The target was a protein designated Nonstructural protein.

Target sequence: MIYFIYAIYDRISGTYTEPHLEYNDGCAQRWFESILNGSKFRHSDFDLIQLGEYNVNTGALVPLKQKEVIMVGADNG

Starting nanobody, numbered sequentially along the chain: EVQLVESGGGLVRAGGSLRLSCAASLRTFRFSRYPAGWFRQDPGKEREFVAAIARNGVYTSYPDSVKGRFTISKDNARNAVYLQMNNLKPEDTAVYYCAVYKWDPERDKPLWYWGQGTQVTVSS

Folding the sequences together gives this model.
Amino acid sequence: MIYFIYAIYDRISGTYTEPHLEYNDGCAQRWFESILNGSKFRHSDFDLIQLGEYNVNTGALVPLKQKEVIMVGADNG
Amino acid sequence: EVQLVESGGGLVRAGGSLRLSCAASLRTFRFSRYPAGWFRQDPGKEREFVAAIARNGVYTSYPDSVKGRFTISKDNARNAVYLQMNNLKPEDTAVYYCAVYKWDPERDKPLWYWGQGTQVTVSS
Repeated sequence: MIYFIYAIYDRISGTYTEPHLEYNDGCAQRWFESILNGSKFRHSDFDLIQLGEYNVNTGALVPLKQKEVIMVGADNG
Repeated sequence: EVQLVESGGGLVRAGGSLRLSCAASLRTFRFSRYPAGWFRQDPGKEREFVAAIARNGVYTSYPDSVKGRFTISKDNARNAVYLQMNNLKPEDTAVYYCAVYKWDPERDKPLWYWGQGTQVTVSS
């Protein structure tokens, strides 16, 4: 079974949050919104990024060849 | 190298509707791999965010100025992104740009890649 590794990229600082495992993009997007809604920061400063995979059968952590952007942060208006 | 080409713009009366379409010139390009968005711009001003859609097509976002009136969508089978614009107002007059948001490995950050734009004009 494969979980995916996600992080939130902060465009202002150029850094990433701690990695977060989610089953799919939908779960990761829900997590992304939850973290941003609980923060004092502008949502438009952040992006949801997929970094790699975690295999629960082998314990292997495998990075993607290239980071993939899942969702752009957006402000409420 | 991908070129995004918008279509469906034109002149419409206030209260009317338009549907913008976005296609890619490069055969191997797939909208299903990237978040997409729409922006608009008046001459001499900065581009204004209008809509975004996540890679999987489920999550969308809009500023208050268009929320409830505009809908972004993507159709993976047709390899296209759309903007449905309803209840148009004269204030919506602008050049509308399709864009995709993808990781740039040389700059090590995500960047927007823009189309050529299509004019939308809303008369009172």

All structures and changes in binding described here were predicted by computation, not observed in experiments.

## Mutant 1: Y101->K

In the binder's CDR3, Y101 hydrogen-bonded to target R11 and D47 and packed against D47, V69 and V72. With lysine there, the mutant ranked higher and became the baseline, the design to which later edits were made and compared.

K101 kept the packing and formed a salt bridge with D47, while binder P35 gained contact with target M71 and V72. Lysine probably suited the site because its tip paired with the acid while its hydrocarbon stem lay against the valines.

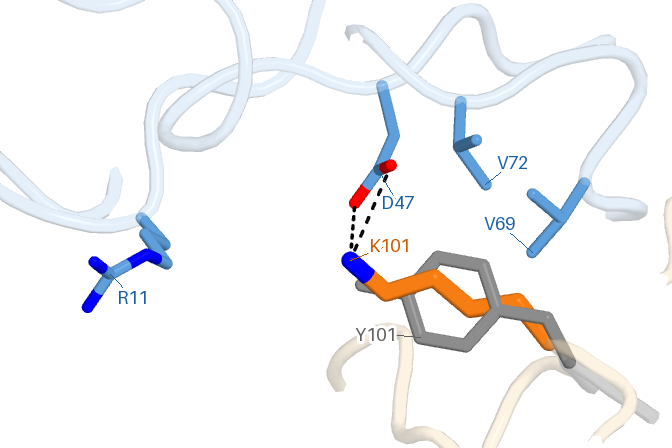
Y101->K beside target R11, D47, V69 and V72, with the old side chain gray, the new one orange and target residues blue. Dashes in these pictures mark polar contacts in a single prediction; only those that persist from model to model count as bonds in the text.

## Mutant 2: Y59->H/W103->F

Binder Y59, in CDR2, hydrogen-bonded to target E33 and packed against E33 and M71. In CDR3, W103 lay against target Y16, I49, Q66 and K67. The pair of edits ranked higher and was carried forward.

H59 preserved the tyrosine's contacts. F103 traded target Y16 for E68 and V69, and binder D108 gained a salt bridge to target K67. The smaller ring may have settled closer to the target strand, although neither edit was tested alone.

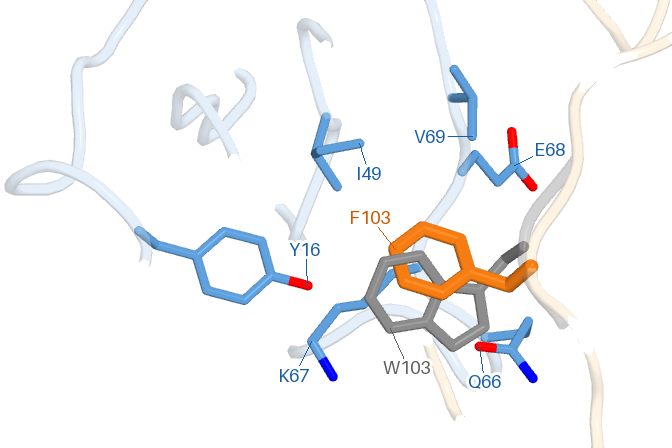
W103->F among target Y16, I49, Q66, K67, E68 and V69.

## Mutant 3: P35->V/F103->Y

P35, in the binder's CDR1, rested on the target strand from V69 to V72, while F103 touched target I49 and Q66 through V69. This mutant ranked lower.

V35 covered the same stretch, but Y103 retained only Q66 and K67. Binder F49, H59 and K101 also lost some packing, suggesting a small shift across the interface that either edit could have caused.

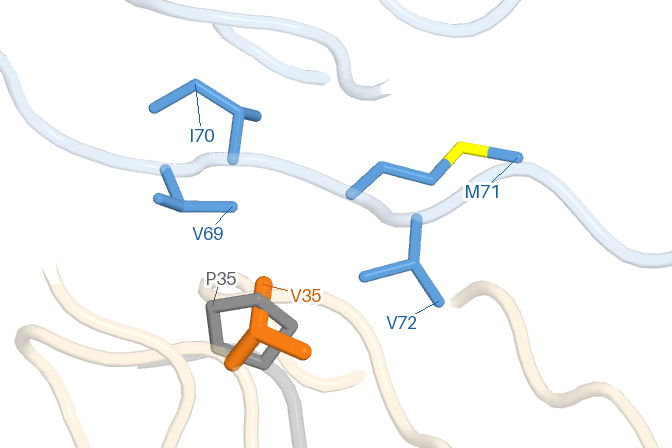
P35->V against target V69, I70, M71 and V72.

## Mutant 4: R55->K

Binder R55, in CDR2, formed salt bridges with target D25 and E68 and hydrogen-bonded to Q50. It also packed on target I70, and their backbones shared a hydrogen bond. Lysine left the ranking about the same and was not adopted.

K55 kept the E68 bridge and the I70 contacts but lost D25 and Q50. A long, positive side chain was apparently enough, even without arginine's wider network.

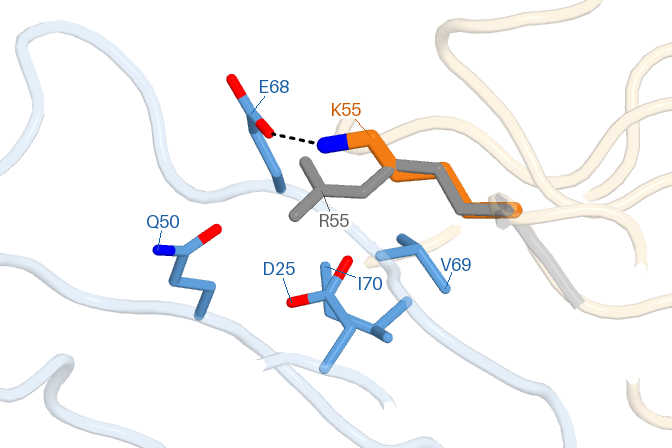
R55->K near target D25, Q50, E68 and I70.

## Mutant 5: R55->M/P110->R

Binder R55 bridged the target acids D25 and E68, and P110, in CDR3, sat against target Y9 and V69. Replacing both ranked far lower.

No reliable bound arrangement emerged, so new contacts could not be assigned. Methionine removed a charge from an acidic site and arginine brought one to a largely nonpolar patch, so both were plausible causes.

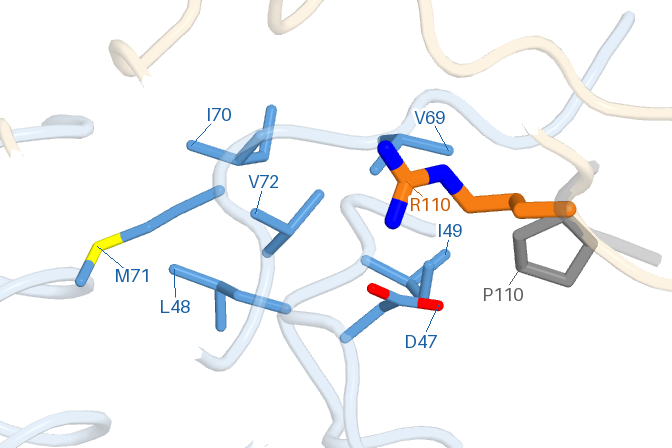
P110->R, laid onto the earlier design's pose, near target D47, I49 and V69.

## Mutant 6: L111->E

L111, in the binder's CDR3, had no lasting contact with the target. The mutant ranked about level with the baseline, which was retained.

E111 made no lasting contact either, which probably explained why such a different side chain mattered so little.

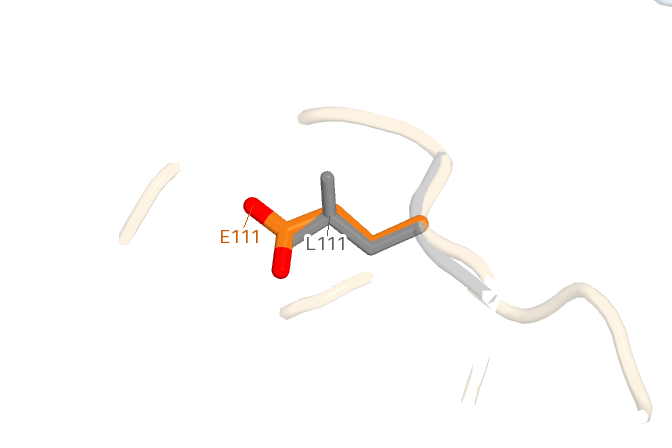
L111->E, with no target residue close enough to be drawn.

## Mutant 7: P35->M/R55->N/K102->Y

Binder P35 lay along target V69 through V72, R55 paired with target D25 and E68, and K102, in CDR3, only grazed target V69. Together these edits ranked far lower.

The complex could not be modelled with confidence. Asparagine lacked arginine's reach and charge, and methionine might have crowded the strand, but their effects could not be separated from the tyrosine's.

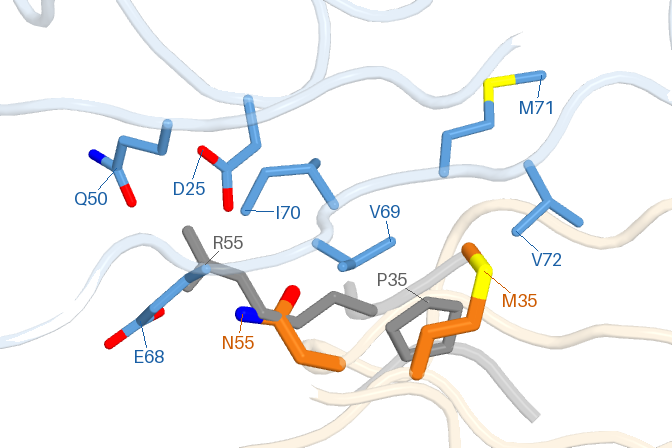
P35->M and R55->N with target D25, Q50 and E68 through V72.

## Mutant 8: P35->F/P110->W

Both binder prolines touched target V69, with P35 extending to V72 and P110 also meeting Y9. The aromatic replacements ranked far lower.

The binder's placement became too uncertain to read contacts from. Large rings may not have fitted where compact prolines had, and removing proline could also have loosened the loops.

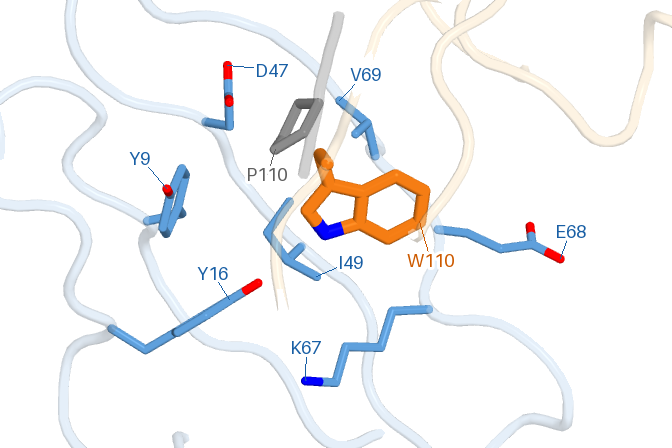
P110->W near target Y9, Y16, I49 and V69.

## Mutant 9: N56->R/S61->A/F103->Y

In the binder's CDR2, N56 hydrogen-bonded to target Q29 and S61 skimmed target A74. F103 packed on target I49 and Q66 through V69. The ranking hardly moved, and the baseline stayed.

R56 formed a salt bridge with target D25, while A61 remained peripheral. Y103 again held only Q66 and K67, and binder D108 lost its bridge to K67. Gains and losses may have cancelled.

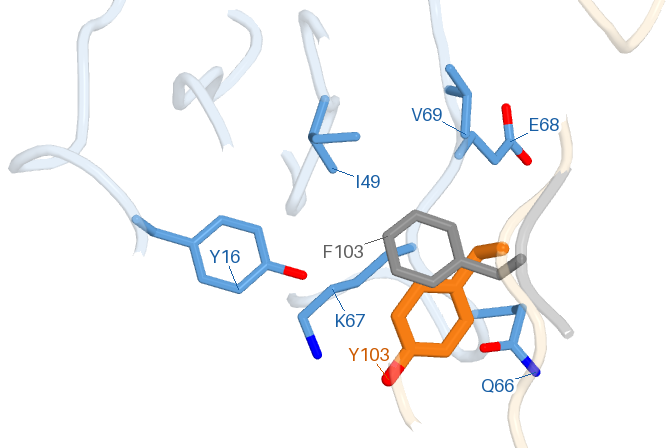
F103->Y among target I49, Q66, K67, E68 and V69.

## Mutant 10: N56->Y/P110->I

Binder N56 supplied the hydrogen bond to target Q29, and P110 packed against target Y9 and V69. This combination ranked far lower.

Y56 leaned on target D25 without the Q29 bond. I110 kept the proline's partners and added target I49, but binder D108 lost its bridge to target K67. These changes seemed modest for so large a drop; proline may have been shaping CDR3 in a way the contacts did not reveal.

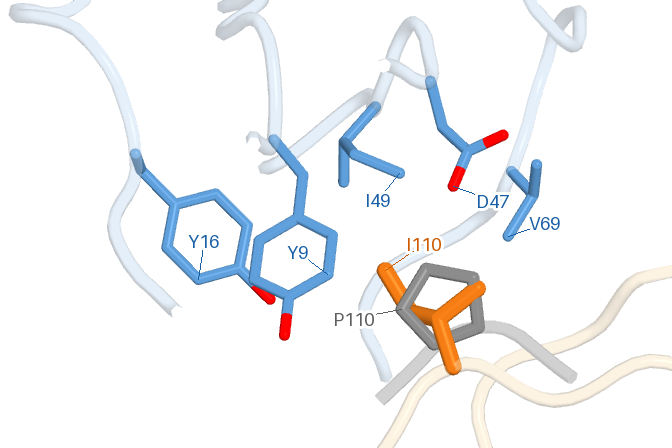
P110->I beside target Y9, I49 and V69.

## Mutant 11: R55->H

Binder R55 reached target D25, E68 and Q50 while lying along I70. Histidine ranked lower.

H55 hydrogen-bonded to D25 and stayed against I70, even adding a bond to its backbone, but made no salt bridge. Since lysine had been tolerated, the likely shortcoming was that histidine was shorter and mostly uncharged.

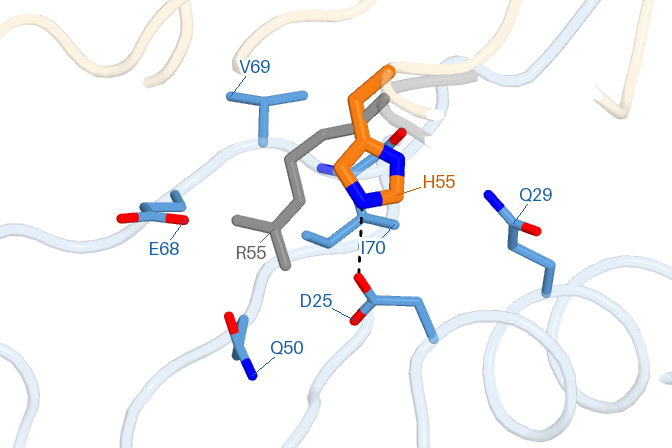
R55->H near target D25, Q50, E68 and I70.

## Mutant 12: K101->R/F103->M

Binder K101 paired with target D47 and packed on V72, while F103 covered target I49 and Q66 through V69. The mutant ranked about the same and was set aside.

R101 kept the salt bridge and touched V69, though its charge came close to that of target R11. M103 touched only K67 and V69. An aromatic ring at 103 therefore seemed dispensable, at least alongside this arginine.

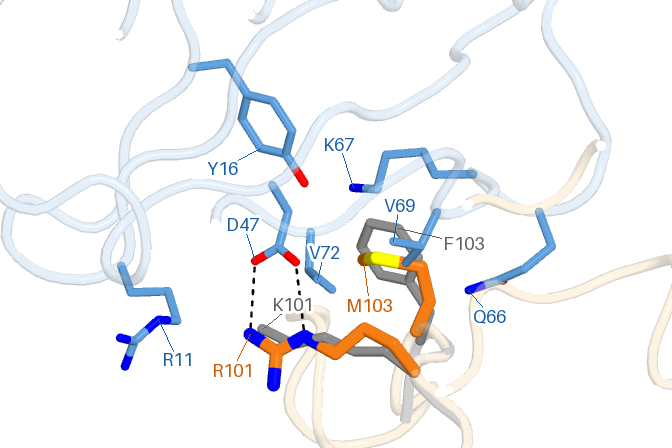
K101->R and F103->M with target R11, D47, K67, V69 and V72.

## Mutant 13: P35->D/P110->I

Binder P35 faced the hydrophobic target stretch from V69 to V72, and P110 faced target Y9 and V69. The result ranked far lower than the baseline.

No dependable model of the complex was obtained. Burying an aspartate against nonpolar residues would be costly, although I110, shared with mutant 10, was also suspect.

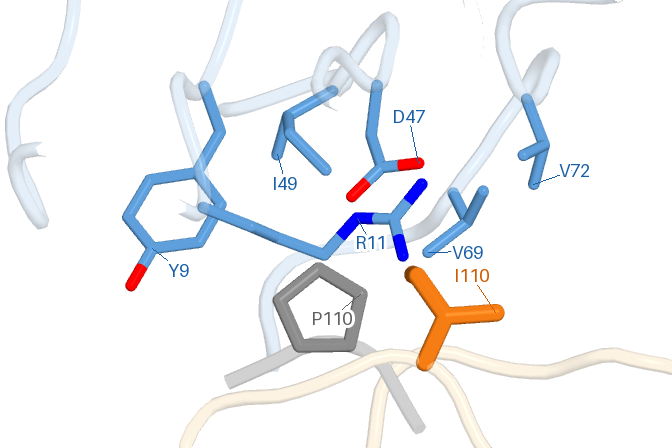
P110->I near target Y9, D47, I49 and V69.

## Mutant 14: Y34->V/V58->Q/L111->E

Binder Y34 in CDR1, V58 in CDR2 and L111 in CDR3 all lacked persistent contact with the target. This mutant ranked higher and became the new baseline.

V34 brushed target V69, Q58 brushed target G26 and Q29, and E111 still made no steady contact. Binder N56 gained packing on target D25, while binder D64 lost it on target G77. These small changes did not clearly explain the gain. L111->E alone had been neutral, which pointed toward the other edits or the combination.

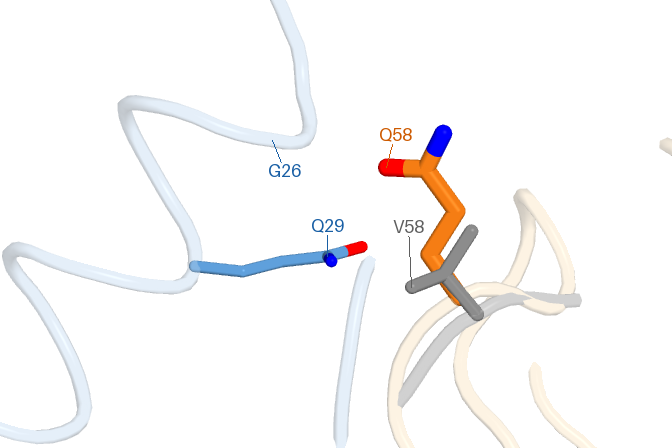
V58->Q next to target G26 and Q29.

## Mutant 15: R33->Y/P35->V/F103->H

In the current baseline, binder R33 in CDR1 formed a salt bridge with target E68. P35 lay on target V69 through V72, and F103 on target I49 and K67 through V69. Changing all three ranked far lower.

Y33 had no stable partner, V35 kept the proline's contacts, and H103 touched only target Q66 and K67. Losing the salt bridge together with hydrophobic packing at 103 probably contributed.

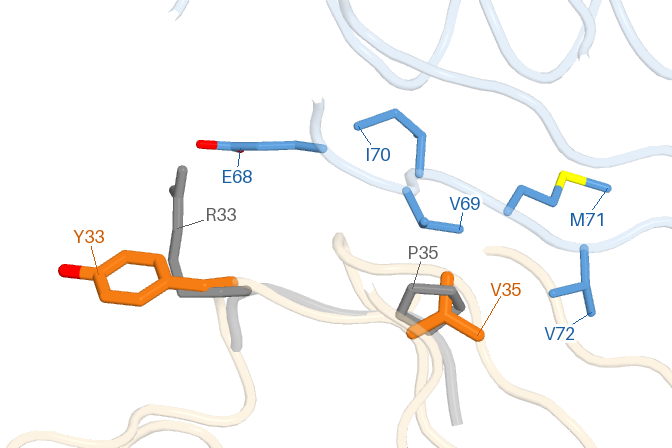
R33->Y and P35->V along target E68 through V72.

## Mutant 16: P35->F

Binder P35 sat against target V69, I70, M71 and V72. On its own, phenylalanine ranked lower.

F35 lost V69. Elsewhere, binder F49 left target A74, binder A54 left target M71, and binder N56 lost its bond to target Q29. The bulky ring probably pushed the surfaces apart, so hydrophobicity alone did not seem sufficient here.

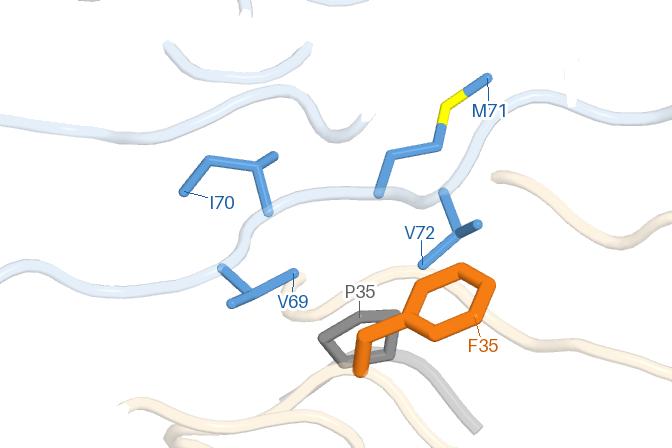
P35->F against target V69, I70, M71 and V72.

## Mutant 17: R33->F/F103->L

Binder R33 paired with target E68, and F103 packed on target I49 and K67 through V69. The baseline held, as this mutant ranked lower.

F33 merely grazed V69, and L103 retained only K67. Because reduced packing at 103 had been tolerated in mutants 9 and 12, the lost salt bridge was a reasonable, though unproven, explanation.

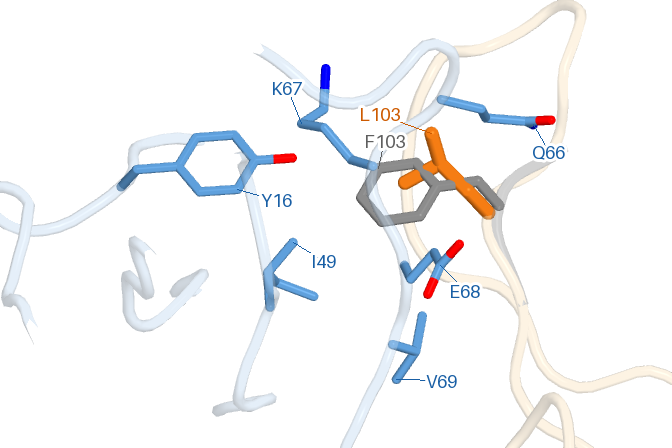
F103->L among target I49, K67, E68 and V69.

## Mutant 18: R55->L/S61->G

Binder R55 engaged target D25, E68, Q50 and I70, whereas S61 made only glancing contact with target A74. These edits ranked far lower.

L55 kept the packing and backbone bond with I70 but lost the polar side-chain contacts. Binder N56 also slipped off D25, and binder F103 off E68. G61 stayed marginal, so the missing charge was the likelier cause, though glycine's flexibility could have contributed.

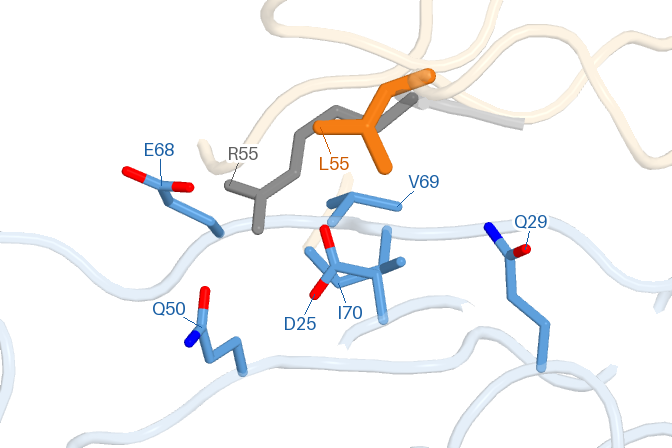
R55->L near target D25, Q50, E68 and I70.

## Mutant 19: R33->N/P35->L/F103->W

Binder R33 bridged to target E68, P35 covered target V69 through V72, and F103 met target I49 and K67 through V69. The mutant ranked far lower.

N33 scarcely reached E68, while L35 kept the proline's partners. W103 returned to target Y16 and Q66 at the expense of E68 and V69. Binder R55 also lost its E68 bridge, and binder K101 approached the like charge of target R11. Leaving E68 without a charged partner may have been especially costly.

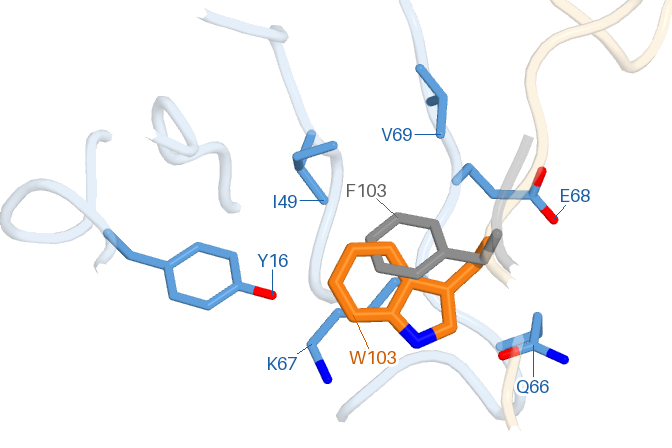
F103->W among target Y16, I49, Q66, K67, E68 and V69.

## The final design and the target's preferences

Mutant 14 was the best design overall. It carried Y34->V/V58->Q/Y59->H/Y101->K/W103->F/L111->E and ranked far higher than the start, with a confidently predicted interface.

Final sequence: EVQLVESGGGLVRAGGSLRLSCAASLRTFRFSRVPAGWFRQDPGKEREFVAAIARNGQHTSYPDSVKGRFTISKDNARNAVYLQMNNLKPEDTAVYYCAVKKFDPERDKPEWYWGQGTQVTVSS

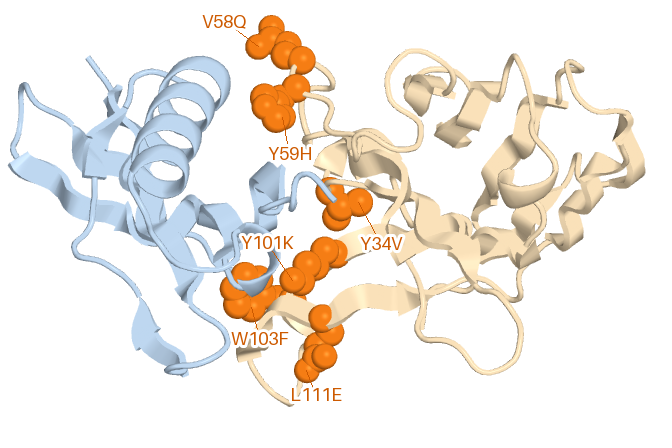
The final complex, with the target pale blue, the binder pale orange and side chains that differ from the start as orange spheres.

The predictions favored a binder that fitted closely along the hydrophobic target strand from V69 to V72 and placed positive charges at the nearby acids. That meant a long basic side chain at binder 55 for E68 and D25, and another at 101 for D47, with lysine or arginine tolerated at each. Keeping binder R33 against E68 also looked preferable, although it was never edited alone.

Packing was best served by compact prolines at binder 35 and 110, with the evidence at 110 coming only from combined edits. Phenylalanine at 103 covered target I49 and K67 through V69, though tyrosine and methionine were tolerated in some combinations. Around this core, binder N56 and H59 hydrogen-bonded to target Q29 and E33, and binder D108 paired with target K67.

The changes to avoid, by these predictions, were removing the charge at binder 55 or 33, adding bulk at 35, and replacing either proline, even when the substitute touched the same target residues.